Target, an SRPBCC family protein from the Streptomyces aurantiacus group: MRVDQVFPHPPAKVWRALTEPRLLVQWQMQGAEAFRLEVLAFEPQRMPSLRWTDADPANSADWTVTWKVEQEGRGTRLFLVHEGFDPDDPAQLMARSIMDGGWRTHVMRALGHTMERI

Starting nanobody binder, numbered sequentially: QVQLQESGGGLVQAGGSLRLSCAASGSITNFDMMDWDRQAPGKQRELVATINTDGIALYADSVKGRFTISRDNAKNTVYLQMNSLKPEDTAVYYCNAQKLHYLGPPTKYWGQGTQVTVSS

The predicted pose of the binder on its target:
Amino acid sequence: MRVDQVFPHPPAKVWRALTEPRLLVQWQMQGAEAFRLEVLAFEPQRMPSLRWTDADPANSADWTVTWKVEQEGRGTRLFLVHEGFDPDDPAQLMARSIMDGGWRTHVMRALGHTMERI
Amino acid sequence: QVQLQESGGGLVQAGGSLRLSCAASGSITNFDMMDWDRQAPGKQRELVATINTDGIALYADSVKGRFTISRDNAKNTVYLQMNSLKPEDTAVYYCNAQKLHYLGPPTKYWGQGTQVTVSS
Repeated sequence: MRVDQVFPHPPAKVWRALTEPRLLVQWQMQGAEAFRLEVLAFEPQRMPSLRWTDADPANSADWTVTWKVEQEGRGTRLFLVHEGFDPDDPAQLMARSIMDGGWRTHVMRALGHTMERI
Repeated sequence: QVQLQESGGGLVQAGGSLRLSCAASGSITNFDMMDWDRQAPGKQRELVATINTDGIALYADSVKGRFTISRDNAKNTVYLQMNSLKPEDTAVYYCNAQKLHYLGPPTKYWGQGTQVTVSS
């Protein structure tokens, strides 16, 4: 799935909110110890790509989040792609639908709130 | 933290029906999804059905039209109504509850399973 959102903050500030652990927990609403992260690609202030997997195969999800920040006027356009959902697995289709709604509404609002406080 | 307990399994003849229950120790409205999975001997665990908080359900093709997942939030219980059972439905059936995370894998809580055996 793909989402884009404009924020009235400079790209460096948006980048901090997406990458600093203390800021991540404010908008993604999960403690750092809840999962293991694998960083697949990291280009400073442009495009991190993250994968996370659970050590227990019964709990595994092979999903990736990739974002890019671009300056737009005095603000930033954030592009976000969340992918890796198996289209043949009804549980992953359900999860994709739920998370698309959450990205577009609750999460983007929480991200904006995080940036207002820094 | 939630504990899940399945019940309602047993032995049934082909063409018969069973209703599985999954009782949760806490509110099932705290989870984004409730699923039924199954695992036959020597096979990998597979999804059977999933239901979200709005009551929208999705099914594996192998059970579509025969099985119905439902939820009762007041009783913190999820059900699987299994009709027109086939020997191929023989498996241990597991309930699970999922909390989705935007930057991490889902947190899943599993029950212990209940055996369903369908004889010819």

Every structure and effect described here is a prediction, and none comes from measurement.

## Round 1

Q: What does His101Phe do in the binder's CDR3 loop?

A: Predicted affinity falls, so the starting design remains the template. Histidine only grazes target Gln30 and Met99. Phenylalanine settles against Gln30, but binder Leu103 loses target Trp67, suggesting that the hydrophobic ring disturbs the loop.

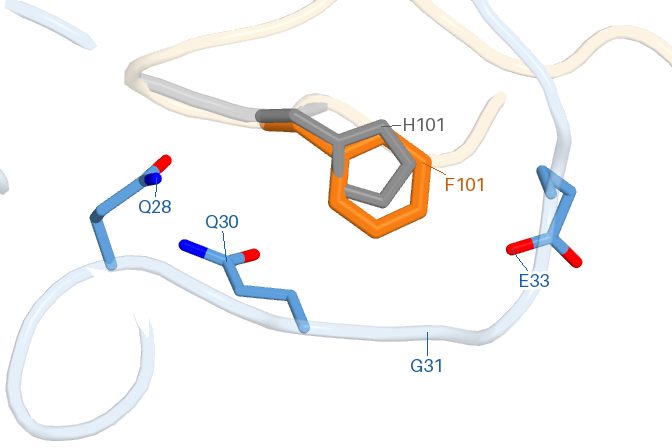
His101Phe near target Gln30 and Gly31, with the old side chain gray, the new one orange and target residues blue. Throughout, dashed lines are the polar contacts of just the one model drawn; the text goes by what most predictions agree on, which may be fewer bonds.

## Round 2

Q: How does the binder's Asp32Leu fare in CDR1?

A: It is a much poorer predicted binder, with no reliable placement on the target. Aspartate only brushes target Ile98, so that contact does little to explain the result.

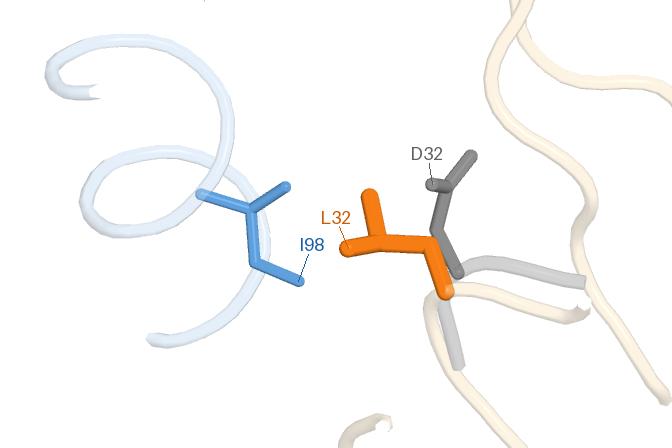
Asp32Leu by target Ile98, overlaid on the template's pose.

## Round 3

Q: What follows from pairing Leu58Ser in CDR2 with Lys108Ser in CDR3?

A: The pair is predicted to be very harmful, and the pose becomes uncertain. Binder Leu58 covers target Pro90, Leu93 and Met94, while Lys108 meets target Asn59. Short, polar serines probably cannot replace that packing, though neither can be blamed alone.

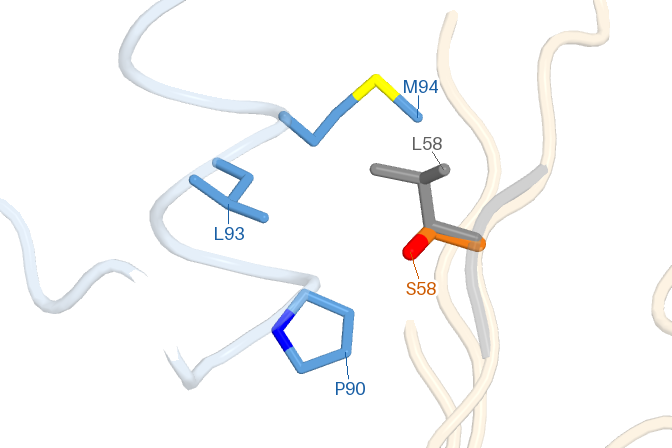
Leu58Ser by target Pro90, Leu93 and Met94, overlaid on the template's pose.

## Round 4

Q: What about Asn52Ser in CDR2?

A: It is predicted to be harmless but no real gain, so the template stays. Serine rests against target Met94 as asparagine does, and binder Ile56 now leans on Met94 too. Either small polar residue seems adequate.

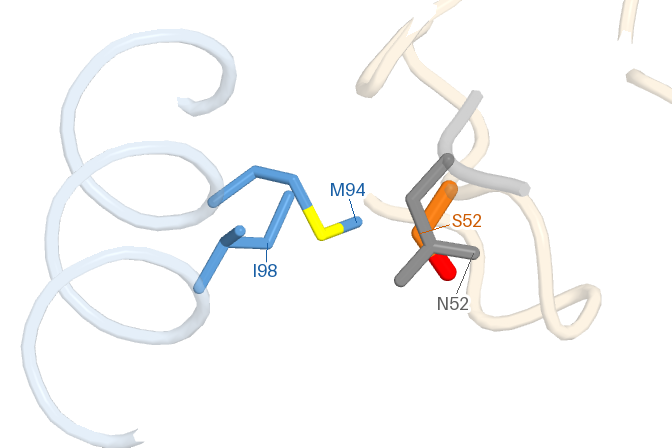
Asn52Ser near target Met94 and Ile98.

## Round 5

Q: How do Met33Tyr in CDR1 and Leu103Gln in CDR3 fare together?

A: The variant is far less likely to bind, by the model, which cannot place it confidently. Binder Met33 fits against target Ala91, Met94, Ala95 and Ile98, where a rigid ring may be awkward. Binder Leu103 contacts target Trp27, Gln28, Trp52, Val65 and Trp67. Either substitution could be responsible.

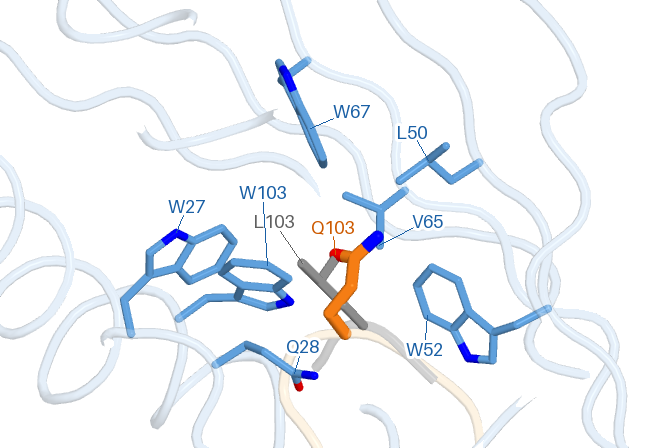
Leu103Gln near target Trp27, Trp52 and Trp67, overlaid on the template's pose.

## Round 6

Q: What happens with Thr50Ala in CDR2?

A: Predicted affinity falls sharply, and no dependable pose emerges. Threonine sits against target Ala91 and Met94. Alanine lacks its branch and hydroxyl, and may leave a gap beside this helix.

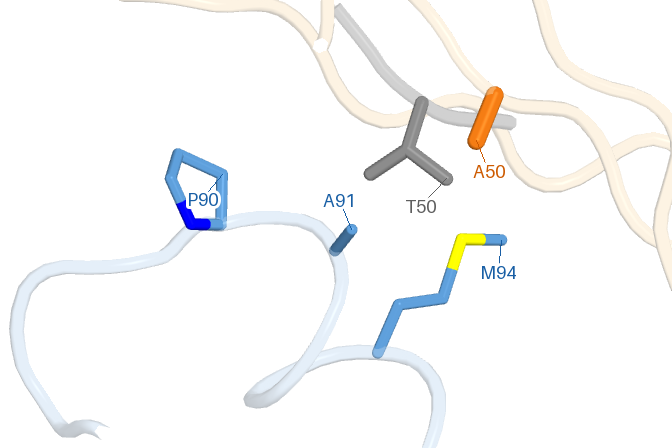
Thr50Ala near target Pro90, Ala91 and Met94.

## Round 7

Q: What comes of combining Leu103Phe and Pro106Lys in CDR3?

A: The result is far inferior by the score, and its placement is unresolved. Phenylalanine may crowd the site that leucine occupies among target Trp27, Trp52 and Trp67. Lysine replaces a rigid proline lying against target Ala61 and Trp63. Their effects cannot be separated.

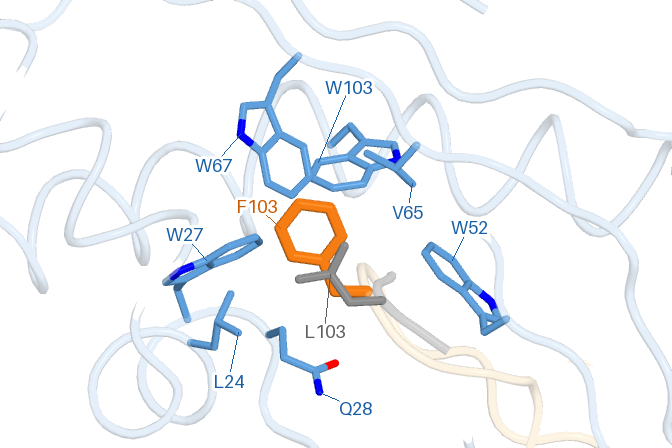
Leu103Phe near target Trp27, Trp52 and Trp67, overlaid on the template's pose.

## Round 8

Q: How does Leu58Gly in CDR2 do alongside Gly104Arg in CDR3?

A: Together they make a much poorer predicted binder. Position 58 loses target Leu93 and keeps only faint contact with Pro90 and Met94. Arginine lies against target Ala34 and Phe35, where glycine skims Phe35 and Trp52. Meanwhile binder Leu100 loses target Met99, and Leu103 loses Trp67. The lost hydrophobic packing plausibly outweighs the gain.

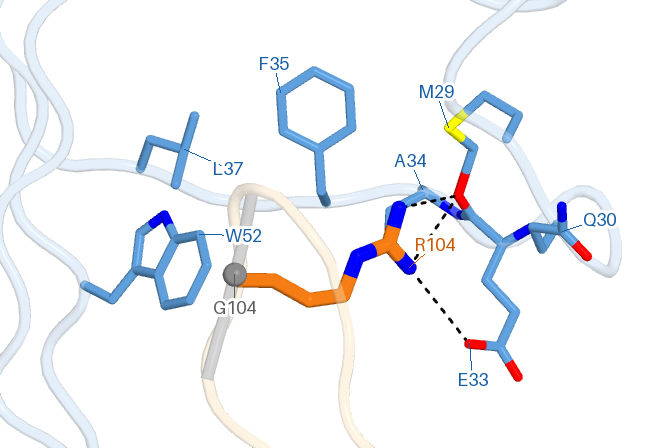
Gly104Arg near target Ala34, Phe35 and Trp52.

## Round 9

Q: What is the effect of Pro105Tyr with Lys108His in CDR3?

A: Predicted affinity falls steeply, leaving no trustworthy pose. In the template, proline lies against target Trp52 and Asp54, and lysine reaches target Asn59. Losing either the ring's backbone constraint or lysine's reach could matter.

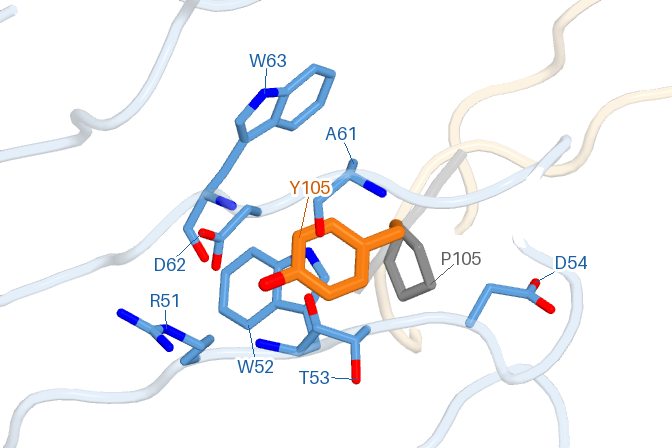
Pro105Tyr near target Trp52 and Asp54, overlaid on the template's pose.

## Round 10

Q: And Pro105Leu with Lys108Glu?

A: This pair is predicted to be very harmful, again without a settled pose. Leucine is hydrophobic but cannot restrain the backbone as proline does, and glutamate reverses the charge beside target Asn59. Neither position is tested alone.

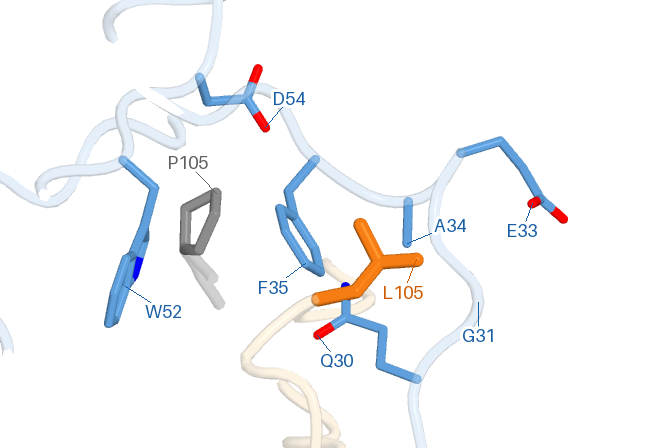
Pro105Leu near target Phe35, Trp52 and Asp54, overlaid on the template's pose.

## Round 11

Q: What does Ile56Thr do in CDR2?

A: Predicted affinity is about level, and the template is kept. Both side chains only graze target Met94, which suggests a peripheral position. Binder Leu103 loses target Trp67 and Pro105 loses Trp52, at no evident cost.

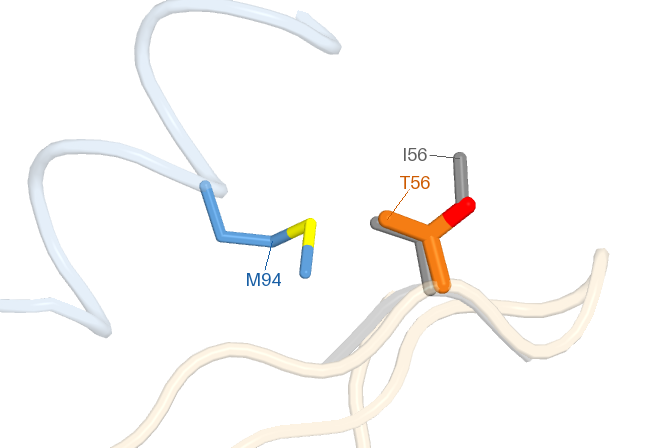
Ile56Thr beside target Met94.

## Round 12

Q: How do Ile51Tyr and Asn52Gly fare together in CDR2?

A: By the model, the variant is much less likely to bind, and its position is uncertain. Isoleucine hardly meets target Met94, whereas asparagine rests on it. A bulky ring next to a flexible glycine may reshape the loop, but the individual effects are unknown.

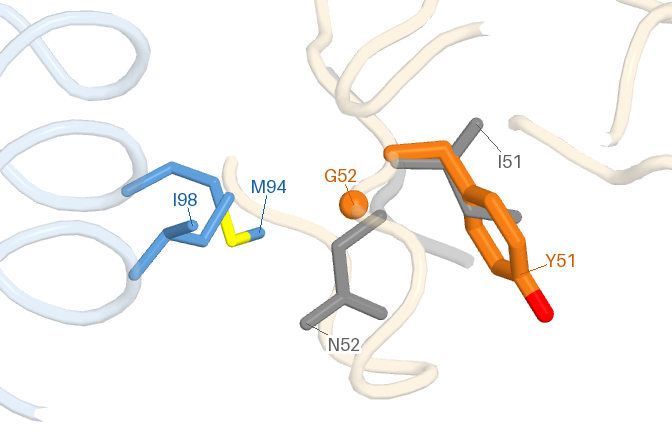
Ile51Tyr and Asn52Gly by target Met94 and Ile98, overlaid on the template's pose.

## Round 13

Q: What happens with Leu103Asp in CDR3?

A: Predicted affinity rises, and this variant becomes the template. The position gives up target Trp27, Trp52, Val65 and Trp67 but keeps Gln28. Aspartate also meets target Gln30 and Ala32, and hydrogen-bonds to the backbone of Gly31 and Ala32. A short carboxylate suits exposed backbone amides, and this anchoring apparently outweighs leucine's hydrophobic contacts.

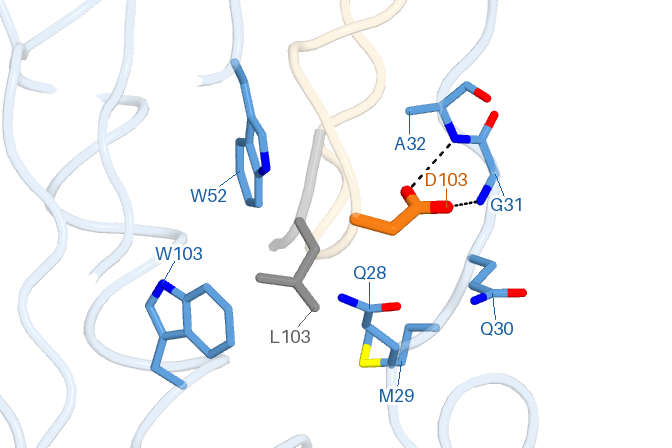
Leu103Asp near target Gln28, Gln30, Gly31 and Ala32.

## Round 14

Q: How does Tyr102Ile, next along CDR3, compare?

A: It is far inferior by the score to the new template. Isoleucine keeps target Met99, Trp103 and Val107 but loses Met29 and Gly102. Binder His101 shifts from target Gly31 and Ala32 to Gln30, and binder Asp103 loses its hydrogen bond to Gly31. Binder Asp32 gains contact with target Ile98, without making up the loss. Tyrosine's ring probably both fills its site and positions its neighbors.

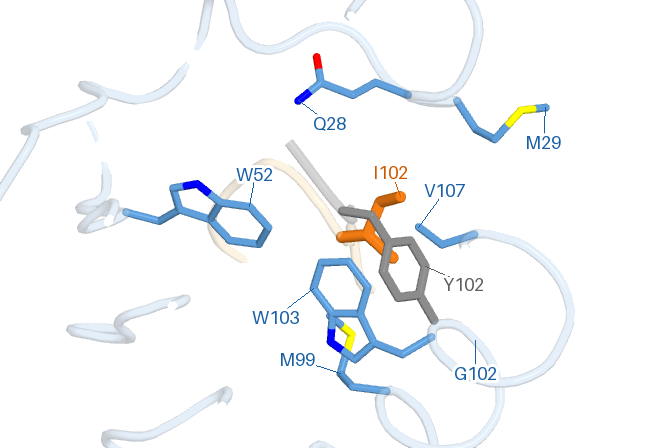
Tyr102Ile near target Met29, Met99, Trp103 and Val107.

## Round 15

Q: What do His101Asn and Tyr109His do together in CDR3?

A: The pair is predicted to be helpful and joins Asp103 in the template. Asparagine keeps histidine's contacts with target Gly31 and Ala32. Tyr109 only brushes target Glu33, and its replacement has no lasting contact. Binder Thr50 loses target Pro90. These contacts do not explain the gain, and neither substitution can take sole credit.

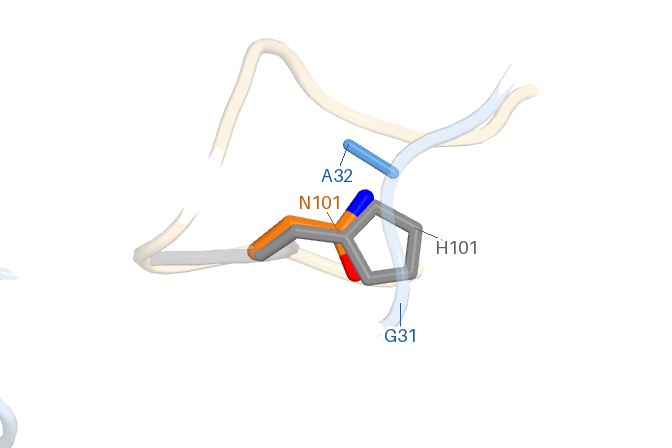
His101Asn beside target Gly31 and Ala32.

## Round 16

Q: What is the outcome of Pro106Arg in CDR3?

A: It gives a much poorer predicted binder that cannot be placed reliably. Proline's compact ring lies against target Trp63. A long, charged side chain may spoil both that fit and the loop's shape, which would also be consistent with the Pro106Lys pair in round 7.

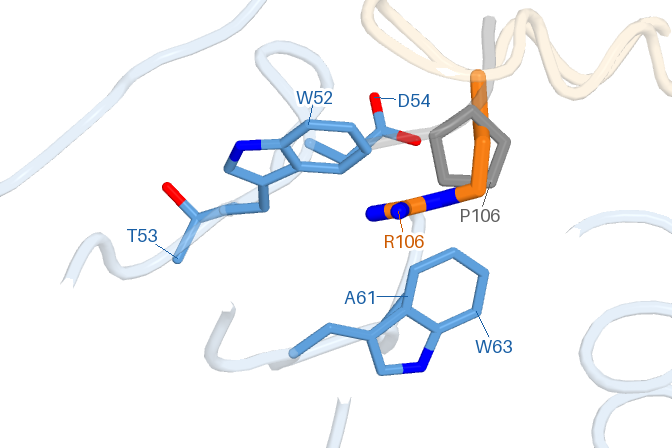
Pro106Arg near target Trp52, Asp54 and Trp63.

## Round 17

Q: How does Asn101Leu fare in CDR3?

A: Predicted affinity falls sharply, and the pose is left in doubt. Asparagine sits against target Gly31 and Ala32, whose backbone also engages binder Asp103. As phenylalanine also does poorly here, this spot seems to prefer a polar side chain.

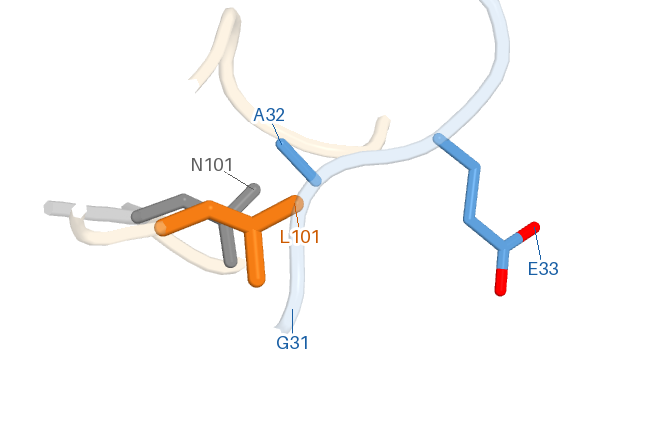
Asn101Leu by target Gly31, Ala32 and Glu33, overlaid on the template's pose.

## The best design

The round 15 template, carrying His101Asn, Leu103Asp and Tyr109His, is best overall. It is a far better predicted binder than the start, with a confidently modelled interface.

Final sequence: QVQLQESGGGLVQAGGSLRLSCAASGSITNFDMMDWDRQAPGKQRELVATINTDGIALYADSVKGRFTISRDNAKNTVYLQMNSLKPEDTAVYYCNAQKLNYDGPPTKHWGQGTQVTVSS

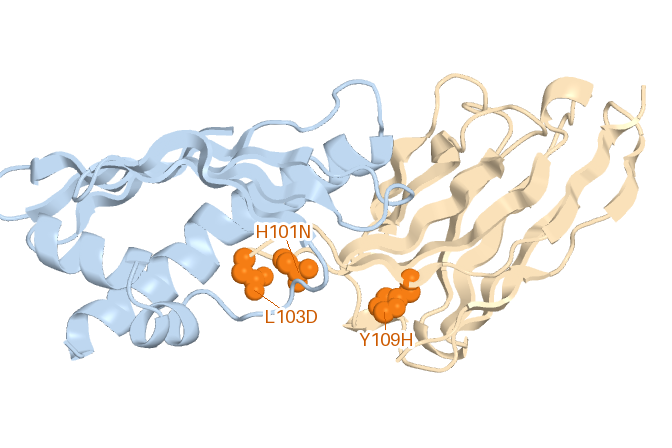
The final complex, with the target pale blue, the binder pale orange and side chains that differ from the start as orange spheres.

## What the target wants

The predictions favor close, largely hydrophobic packing along the target's helical stretch from Pro90 to Met99, supplied by binder Met33, Leu47, Thr50, Leu58 and Leu100. Beside it, a small polar residue serves at binder position 52, and position 56 accepts isoleucine or threonine.

In CDR3, they favor aromatic Tyr102 against target Met99, Gly102, Trp103 and Val107, flanked by polar Asn101 and by Asp103, which hydrogen-bonds to the target's Gly31 and Ala32 backbone. Binder Pro105 lies on target Phe35, Trp52 and Asp54, and Pro106 on Trp63. Target Asn59 meets binder Lys108 and hydrogen-bonds with framework Trp110.

The predictions disfavor leucine at binder position 32, alanine at 50, hydrophobic residues at 101, isoleucine at 102 and arginine at 106. Replacing binder Met33, Ile51, Leu58, Gly104, Pro105 or Lys108 also looks risky, though that evidence comes only from paired substitutions.